Researcher: The target is a DUF4304 domain-containing protein from Paracoccaceae: MAEFAKGTTVTAARSRAEIEDMLGRFGADGFMSGRDGRHVVVAFKARGRQIMFRMTMPDPADHYLTPTGKQRSDADARKAADAEDRRMWRALALSIKAKLVGVEDGIESFEQAFMAHVVMPDGLTLSDHITPRIAEAYDTGSMPPLLPPPAKSS

The starting design is a 64-residue minibinder: MLRIEVNLPKFPGFSLWVGFPEKNEDAFLEMFDKNFGHGLFPNMSKEKKEEVKKELKEAFEKLR

Structure prediction before any mutation:
């Protein structure tokens, strides 16, 4: 076992601090990170948009079976869940970093990099609204309406 | 960046960290209240939401 104590708060806190620091240097207008049981959110406001990432952290109950169907002990299930929790936080920090680098280097616009995570007026992300439409398009081979048609404008 | 930590003794599985520029605090509270109502933690009880909002407003007042 690694020598680190079960300081998930310390590990999550380090990843959260990295994200907060990156966003501060980028010029974000605000930052939020919260946890309620298994549900974790990281959100921020920048460039006139609200961005939200949500994660559902692993439950030891999700890890009682190995991929081949063998049962783990309670301790091994908790260890697997804890390791996945730490991995997910690191992955989020790296994802946000990569997106910000792409924006800063001009590879993509801020909205392009964070499109799926933009918070819409109803509090859900754009991906919450569009992901089922993408699945339909692939299932049917046709393009369903992804969003309402825009009103004619100039 | 100003920083606020909120923990609730009645709800020990909850924690929240907030960072913001000073002049944006009212706008951030409005965004927080709107997002907490639906997208951030959709299963959070109304009582818990109000307790978080109360603690966050009190934390902002202490920073002034």
């Amino acid at each position: 076992m690694a020598e680190f104590a079960k300081g998930t708060t310390v590990t999550a806190a380090r990843s959260r601090a990295e994200i907060e620091d990156m966003l501060g240097r980028f010029g974000a207008d605000g930052f939020m990170s919260g946890r309620d049981g298994r549900h974790v959110v990281v959100a921020f406001k920048a460039r006139g948009r609200q961005i939200m990432f949500r994660m559902t952290m692993p439950d030891p109950a999700d890890h009682y079976l190995t991929p081949t169907g063998k049962q783990r002990s309670d301790a091994d299930a908790r260890k697997a869940a804890d390791a996945e929790d730490r991995r997910m936080w690191r992955a989020l920090a790296l994802s946000i970093k990569a997106k910000l680098v792409g924006v800063e280097d001009g590879i993509e616009s801020f909205e392009q990099a964070f499109m799926a995570h933009v918070v819409m007026p109803d509090g859900l992300t754009l991906s919450d609204h569009i992901t089922p439409r993408i699945a339909e398009a692939y299932d049917t081979g046709s393009m369903p309406p992804l969003l309402p048609p825009p009103a004619k404008s100039s | 960046m100003l920083r606020i930590e909120v923990n609730l003794p009645k709800f020990p599985g909850f924690s929240l960290w907030v960072g913001f520029p000073e002049k944006n605090e009212d706008a951030f509270l409005e965004m927080f209240d709107k997002n907490f109502g639906h997208g951030l933690f959709p299963n959070m009880s109304k009582e818990k939401k109000e307790e978080v909002k109360k603690e966050l407003k009190e934390a902002f007042e202490k920073l002034r």

Where does it sit?

Modeller: Its second strand pairs with the target's backbone at F31, S33 and R35. Its first two helices lie over the target's sheet, around M32, V41 and Q50, while its strands also reach R16 and E20 on a target helix. All structures and effects on binding here are computed, not measured. Each mutant is compared with the parent sequence, the best design so far, and replaces it only by ranking higher.

Researcher: Binder L16, on the pairing strand, rests against target M32. What does L16H do?

Modeller: It ranks far lower, and no reliable bound arrangement is predicted. A polar imidazole is probably a poor replacement for leucine against a greasy methionine.

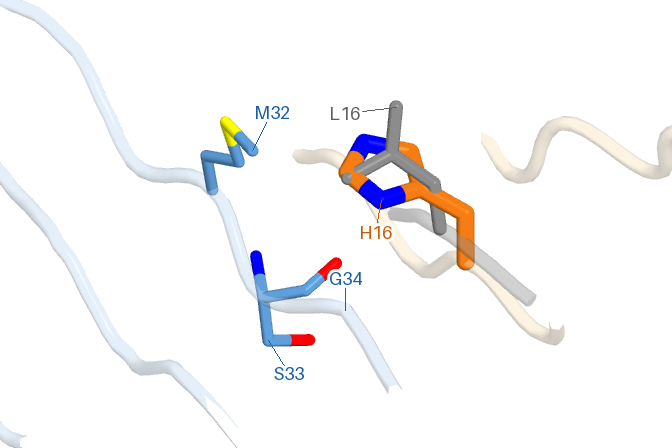
L16H beside target M32, S33 and G34, with the old side chain gray, the new one orange and target residues blue. Each close-up shows one of several predicted models, with close polar atoms joined by dashes; the text counts only contacts that most of the models share.

Researcher: And W17Y+F28M? Binder W17 lies against target R16 and pairs with S33, while F28, in the binder's first helix, covers target G30.

Modeller: This mutant ranks higher and becomes the parent sequence. Y17 keeps the old contacts, adds packing with target E20 and F31, and hydrogen-bonds to E20. M28 only grazes target M32, but binder M31 gains target A43 and F44. The tyrosine hydroxyl plausibly helps, though neither substitution is tested alone.

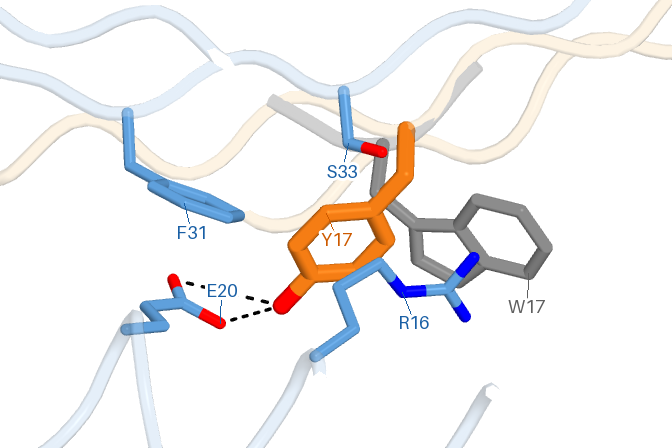
W17Y with target R16, E20, F31 and S33.

Researcher: G39, in the binder's second helix, just brushes target R54 and G123. How does G39M fare?

Modeller: It ranks lower. The methionine reaches target G123 and L124, but binder L40 loses target R54. The added bulk may displace its neighbour.

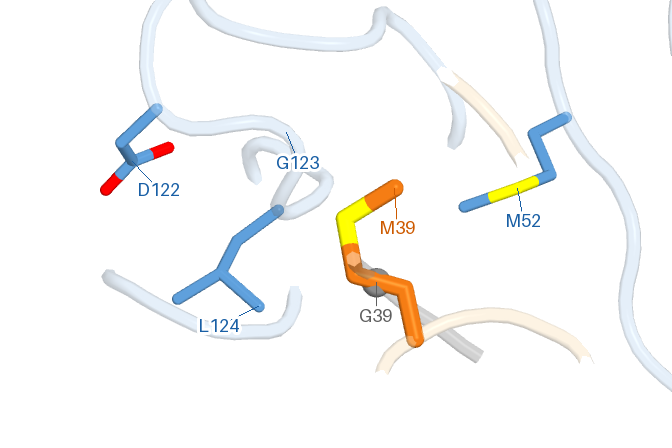
G39M with target M52, D122, G123 and L124.

Researcher: On the binder's strands, R3 forms a salt bridge with target E20 and V18 touches target M32. What about R3K+V18W?

Modeller: The pair ranks lower. K3 hardly reaches target E20, and W18 meets target M32 without finding new partners. The lost salt bridge or the bulky indole could be responsible.

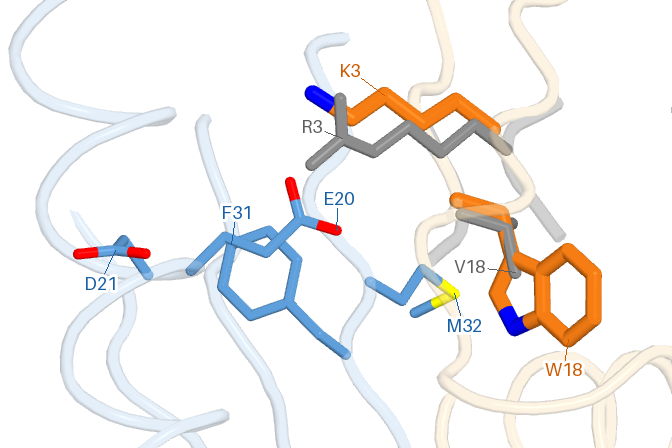
R3K+V18W with target E20, D21, F31 and M32.

Researcher: L16K+L40K replaces the leucine on target M32 and a second-helix leucine on target V41 and R54. What happens?

Modeller: The mutant ranks far lower and cannot be placed on the target with confidence. Burying charges against methionine and valine is probably costly, and target R54 might also repel K40.

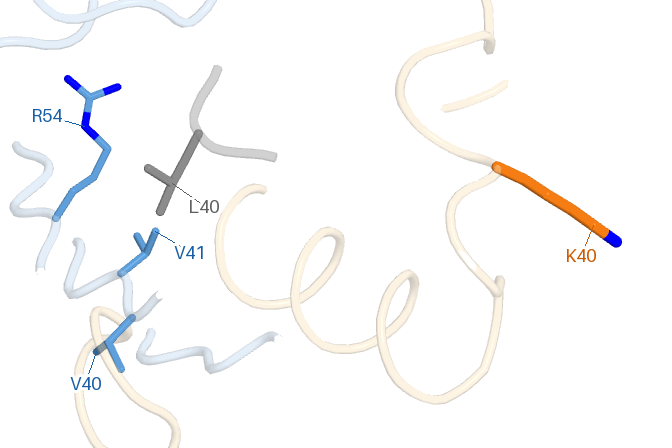
L40K laid onto the parent's pose, with target V40, V41 and R54.

Researcher: Take F14K+F32I. Binder F14, on the pairing strand, leans on target D36, and F32, in the first helix, on target M32.

Modeller: That ranks lower. K14 makes a salt bridge with target D36, but I32 scarcely meets target M32. Binder L16 loses that methionine too, and L40 loses target V41 and R54. The new charge pair seems not to repay the lost packing.

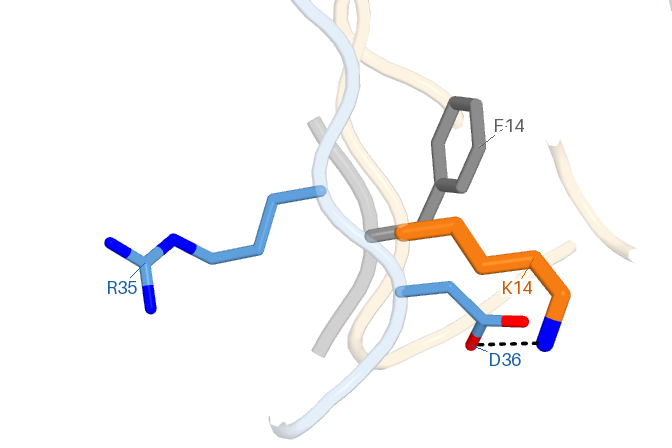
F14K with target R35 and D36.

Researcher: Binder K34 sits in a loop, in glancing contact with target Q50 and G123. What comes of K34G?

Modeller: It ranks higher and is carried forward. The glycine has no lasting target contact, and binder L40 loses target R54. However, binder F36 gains a backbone hydrogen bond to target Q50 and packing against V119 and M120. Glycine's backbone freedom may let the neighbouring helix settle differently.

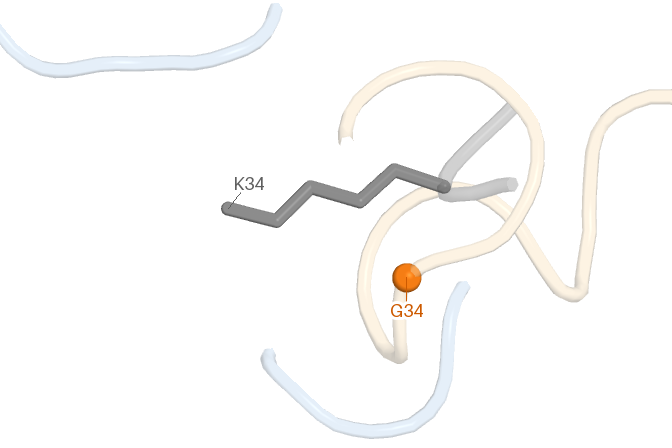
K34G, with the old binder laid onto the new pose and no target residue near enough to draw.

Researcher: What if binder L16, still against target M32, changes through L16Y?

Modeller: Tyrosine ranks lower. It keeps that contact, and binder L40 and M1 gain target M32 and E20 respectively. But binder F32 loses target M32, and F36 loses its bond to target Q50. The larger ring may crowd the helices.

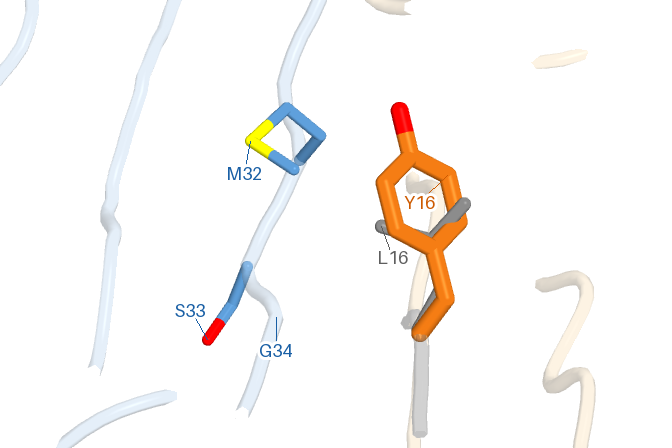
L16Y with target M32, S33 and G34.

Researcher: Binder loop residue M44 has no persistent target contact. Does M44Y matter?

Modeller: Yes, it ranks lower. Y44 also stays off the target. Binder F41 gains target H39, but F36 loses its bond to target Q50 and L40 leaves target M52, suggesting an indirect effect on how the second helix sits.

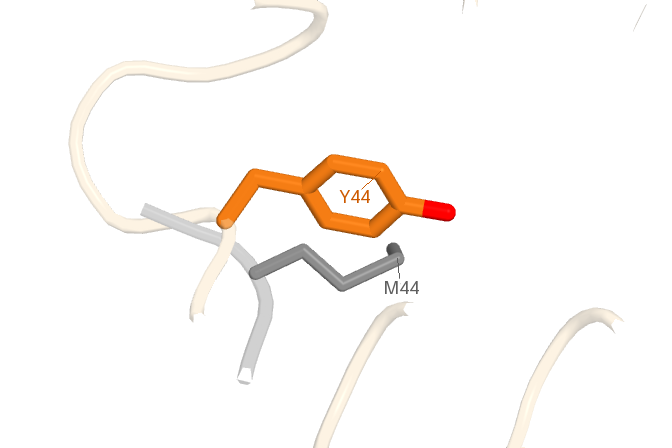
M44Y, with no target residue close enough to show.

Researcher: Binder F36 has that backbone bond and lies against target V119, M120 and P121. How about F36L?

Modeller: Leucine ranks lower there. It touches target M52 and V119 but gives up the other contacts, although binder N35 gains a hydrogen bond to target P121's backbone. The broad phenyl ring probably spans this target loop better.

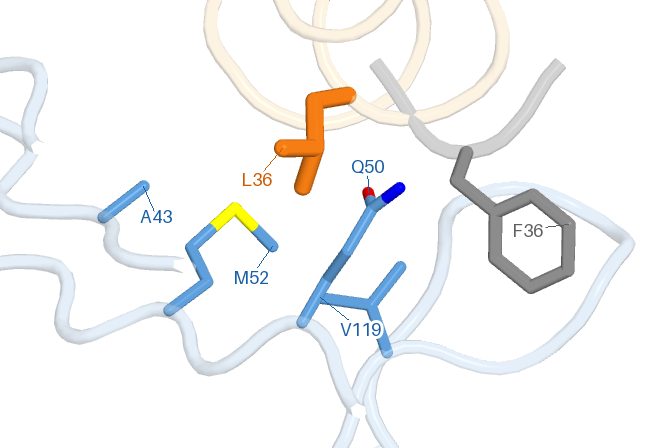
F36L, with the old binder laid onto the new pose, beside target A43, Q50, M52 and V119.

Researcher: And L16I+N35R? Binder L16 contacts target M32, while N35, in the second helix, skims target P121, D122 and G123.

Modeller: Together they rank lower. I16 touches target M32 and G34, and the arginine finds no steady partner. Binder L40 shifts from target M52 to M32, binder M31 loses target M32, and F36 loses its bond to target Q50. Either substitution could be unsettling the helices.

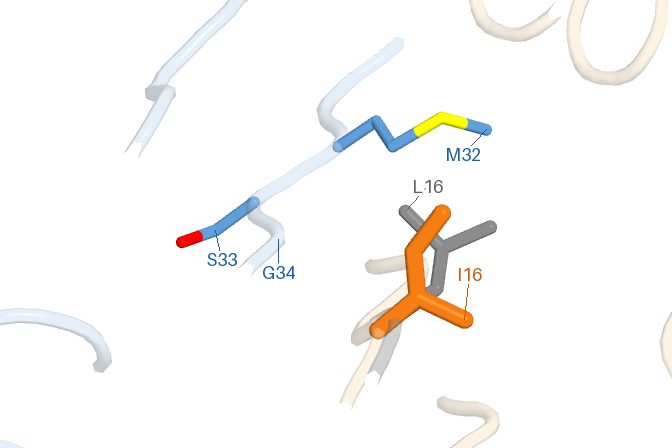
L16I with target M32, S33 and G34.

Researcher: Binder F20, on the pairing strand, covers target E20, G24, A28, G30 and F31. Binder M31, in the first helix, touches target G30 to M32, A43 to K45, and Q50. What does F20H+M31L give?

Modeller: A mutant that ranks lower. H20 retains only target G30, and L31 only target M32 and Q50. Binder E5 also loses a salt bridge with target R16. The smaller footprint is the likely cost, though its division between the substitutions is unknown.

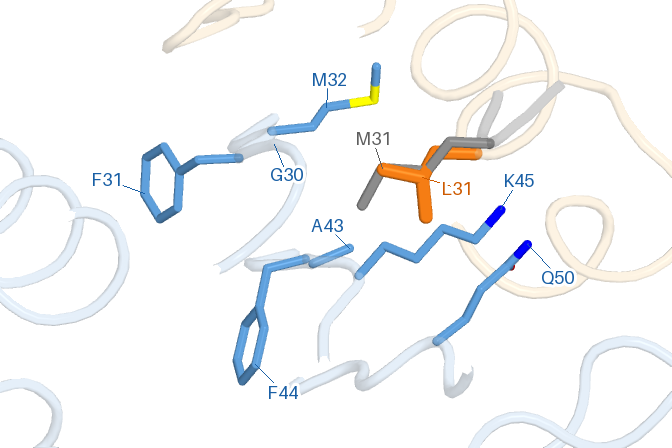
M31L with target G30, F31, M32, A43, F44, K45 and Q50.

Researcher: Consider G19A+N24Q. Binder G19 pairs with the backbone of target F31, and loop residue N24 lightly touches target D29.

Modeller: This ranks higher, so both join the parent sequence. A19 keeps the pairing and adds packing against target E20 and F31, while Q24 remains marginal at target D29. The methyl group may fill a small gap, but its effect is not isolated.

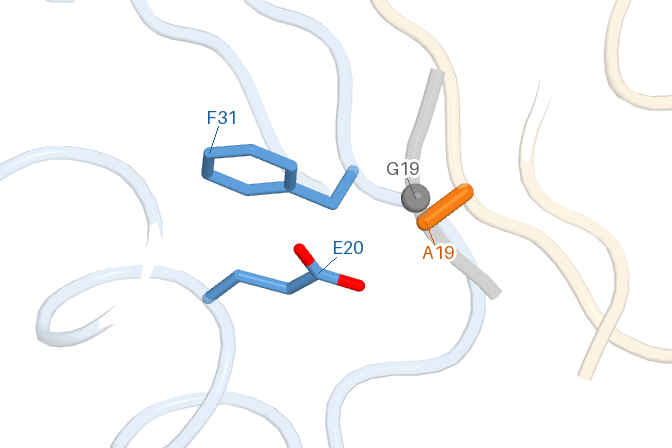
G19A with target E20 and F31.

Researcher: L8 lies in a binder loop without a steady target partner. What about L8P?

Modeller: Proline ranks higher and is kept. It has no steady partner either. Binder R3 gains packing against target E20, and M28 loses target M32. Those contacts don't clearly explain the result, though proline might stiffen the loop.

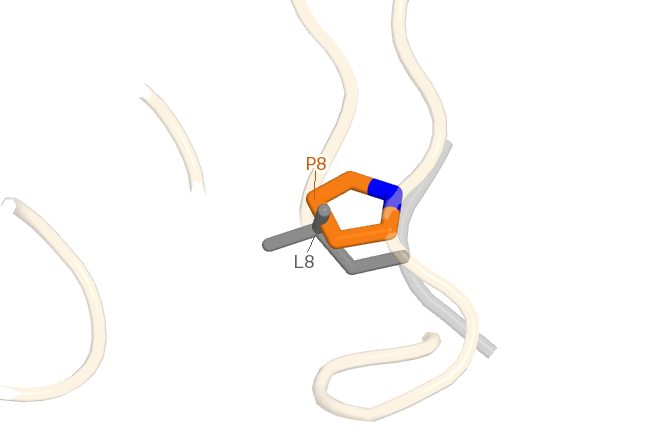
L8P, with no target residue near enough to draw.

Researcher: How does L16I+G39T compare? Binder L16 sits on target M32, and G39 grazes target M52, R54 and G123.

Modeller: It ranks far lower. I16 touches target M32 and G34, and T39 meets target G123 and hydrogen-bonds to its backbone. Binder N35 loses its own backbone bond there, while F36 gains target M32 but loses M120 and the Q50 bond. As with methionine, a side chain at binder position 39 may displace the helix, though isoleucine could contribute.

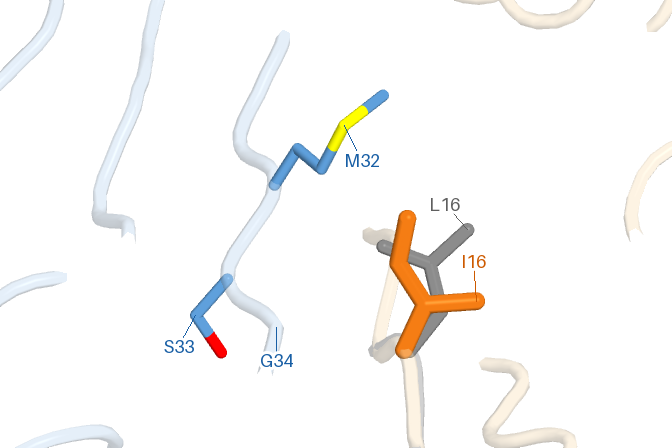
L16I beside target M32, S33 and G34.

Researcher: What of R3T+S15T? Binder R3 packs and forms a salt bridge with target E20, and S15 pairs with target R35.

Modeller: The combination ranks lower. T15 preserves the backbone pairing, but T3 barely reaches target E20. Losing the salt bridge is a plausible cause, as with R3K, although both come with a second substitution.

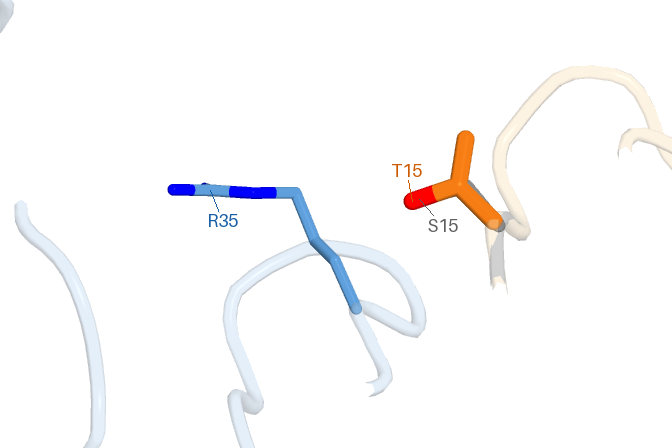
S15T with target R35.

Researcher: In a binder loop, F41 rests on target G34, D36 and V41, and M44 now brushes D36. And F41I+M44L?

Modeller: It ranks lower than the parent sequence. I41 holds only target V41, and L44 still just brushes target D36. Binder F36 gains target M32 and G34 but loses V119 and the Q50 bond, and N35 loses its bond to target G123. Removing the ring may let the second helix slide.

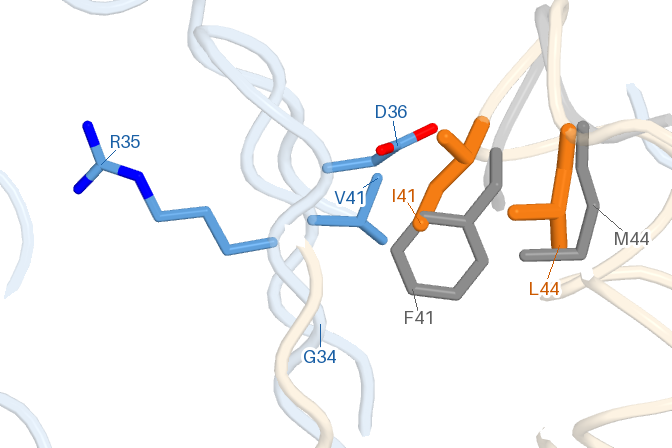
F41I+M44L with target G34, R35, D36 and V41.

Researcher: Which design is best overall?

Modeller: The one carrying L8P+W17Y+G19A+N24Q+F28M+K34G. It ranks far higher than the start, with a confidently predicted interface. Its sequence is: MLRIEVNPPKFPGFSLYVAFPEKQEDAMLEMFDGNFGHGLFPNMSKEKKEEVKKELKEAFEKLR

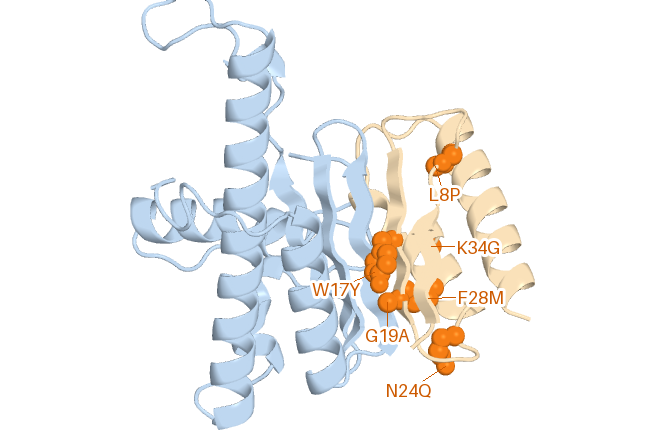
The final complex, with the target pale blue, the binder pale orange and side chains that differ from the start as orange spheres.

Researcher: So what does this target want from a binder?

Modeller: The predictions favor a strand paired with target F31, S33 and R35, backed by nonpolar packing. Binder L16, V18, M31 and F32 surround target M32, L40 covers target V41 and M52, and the rings of F36 and F41 spread over target V119 to P121 and G34, D36 and V41 respectively. At target E20, they favor arginine at binder position 3, tyrosine at 17 and alanine at 19, though that evidence comes from paired substitutions. Glycine at 34 and proline at 8 help in binder loops without steady target contacts.

They disfavor polar, charged or larger replacements for binder L16, added bulk at G39, and smaller side chains at the aromatic packing positions. A new salt bridge or hydrogen bond is not expected to improve binding when it comes at the cost of that packing.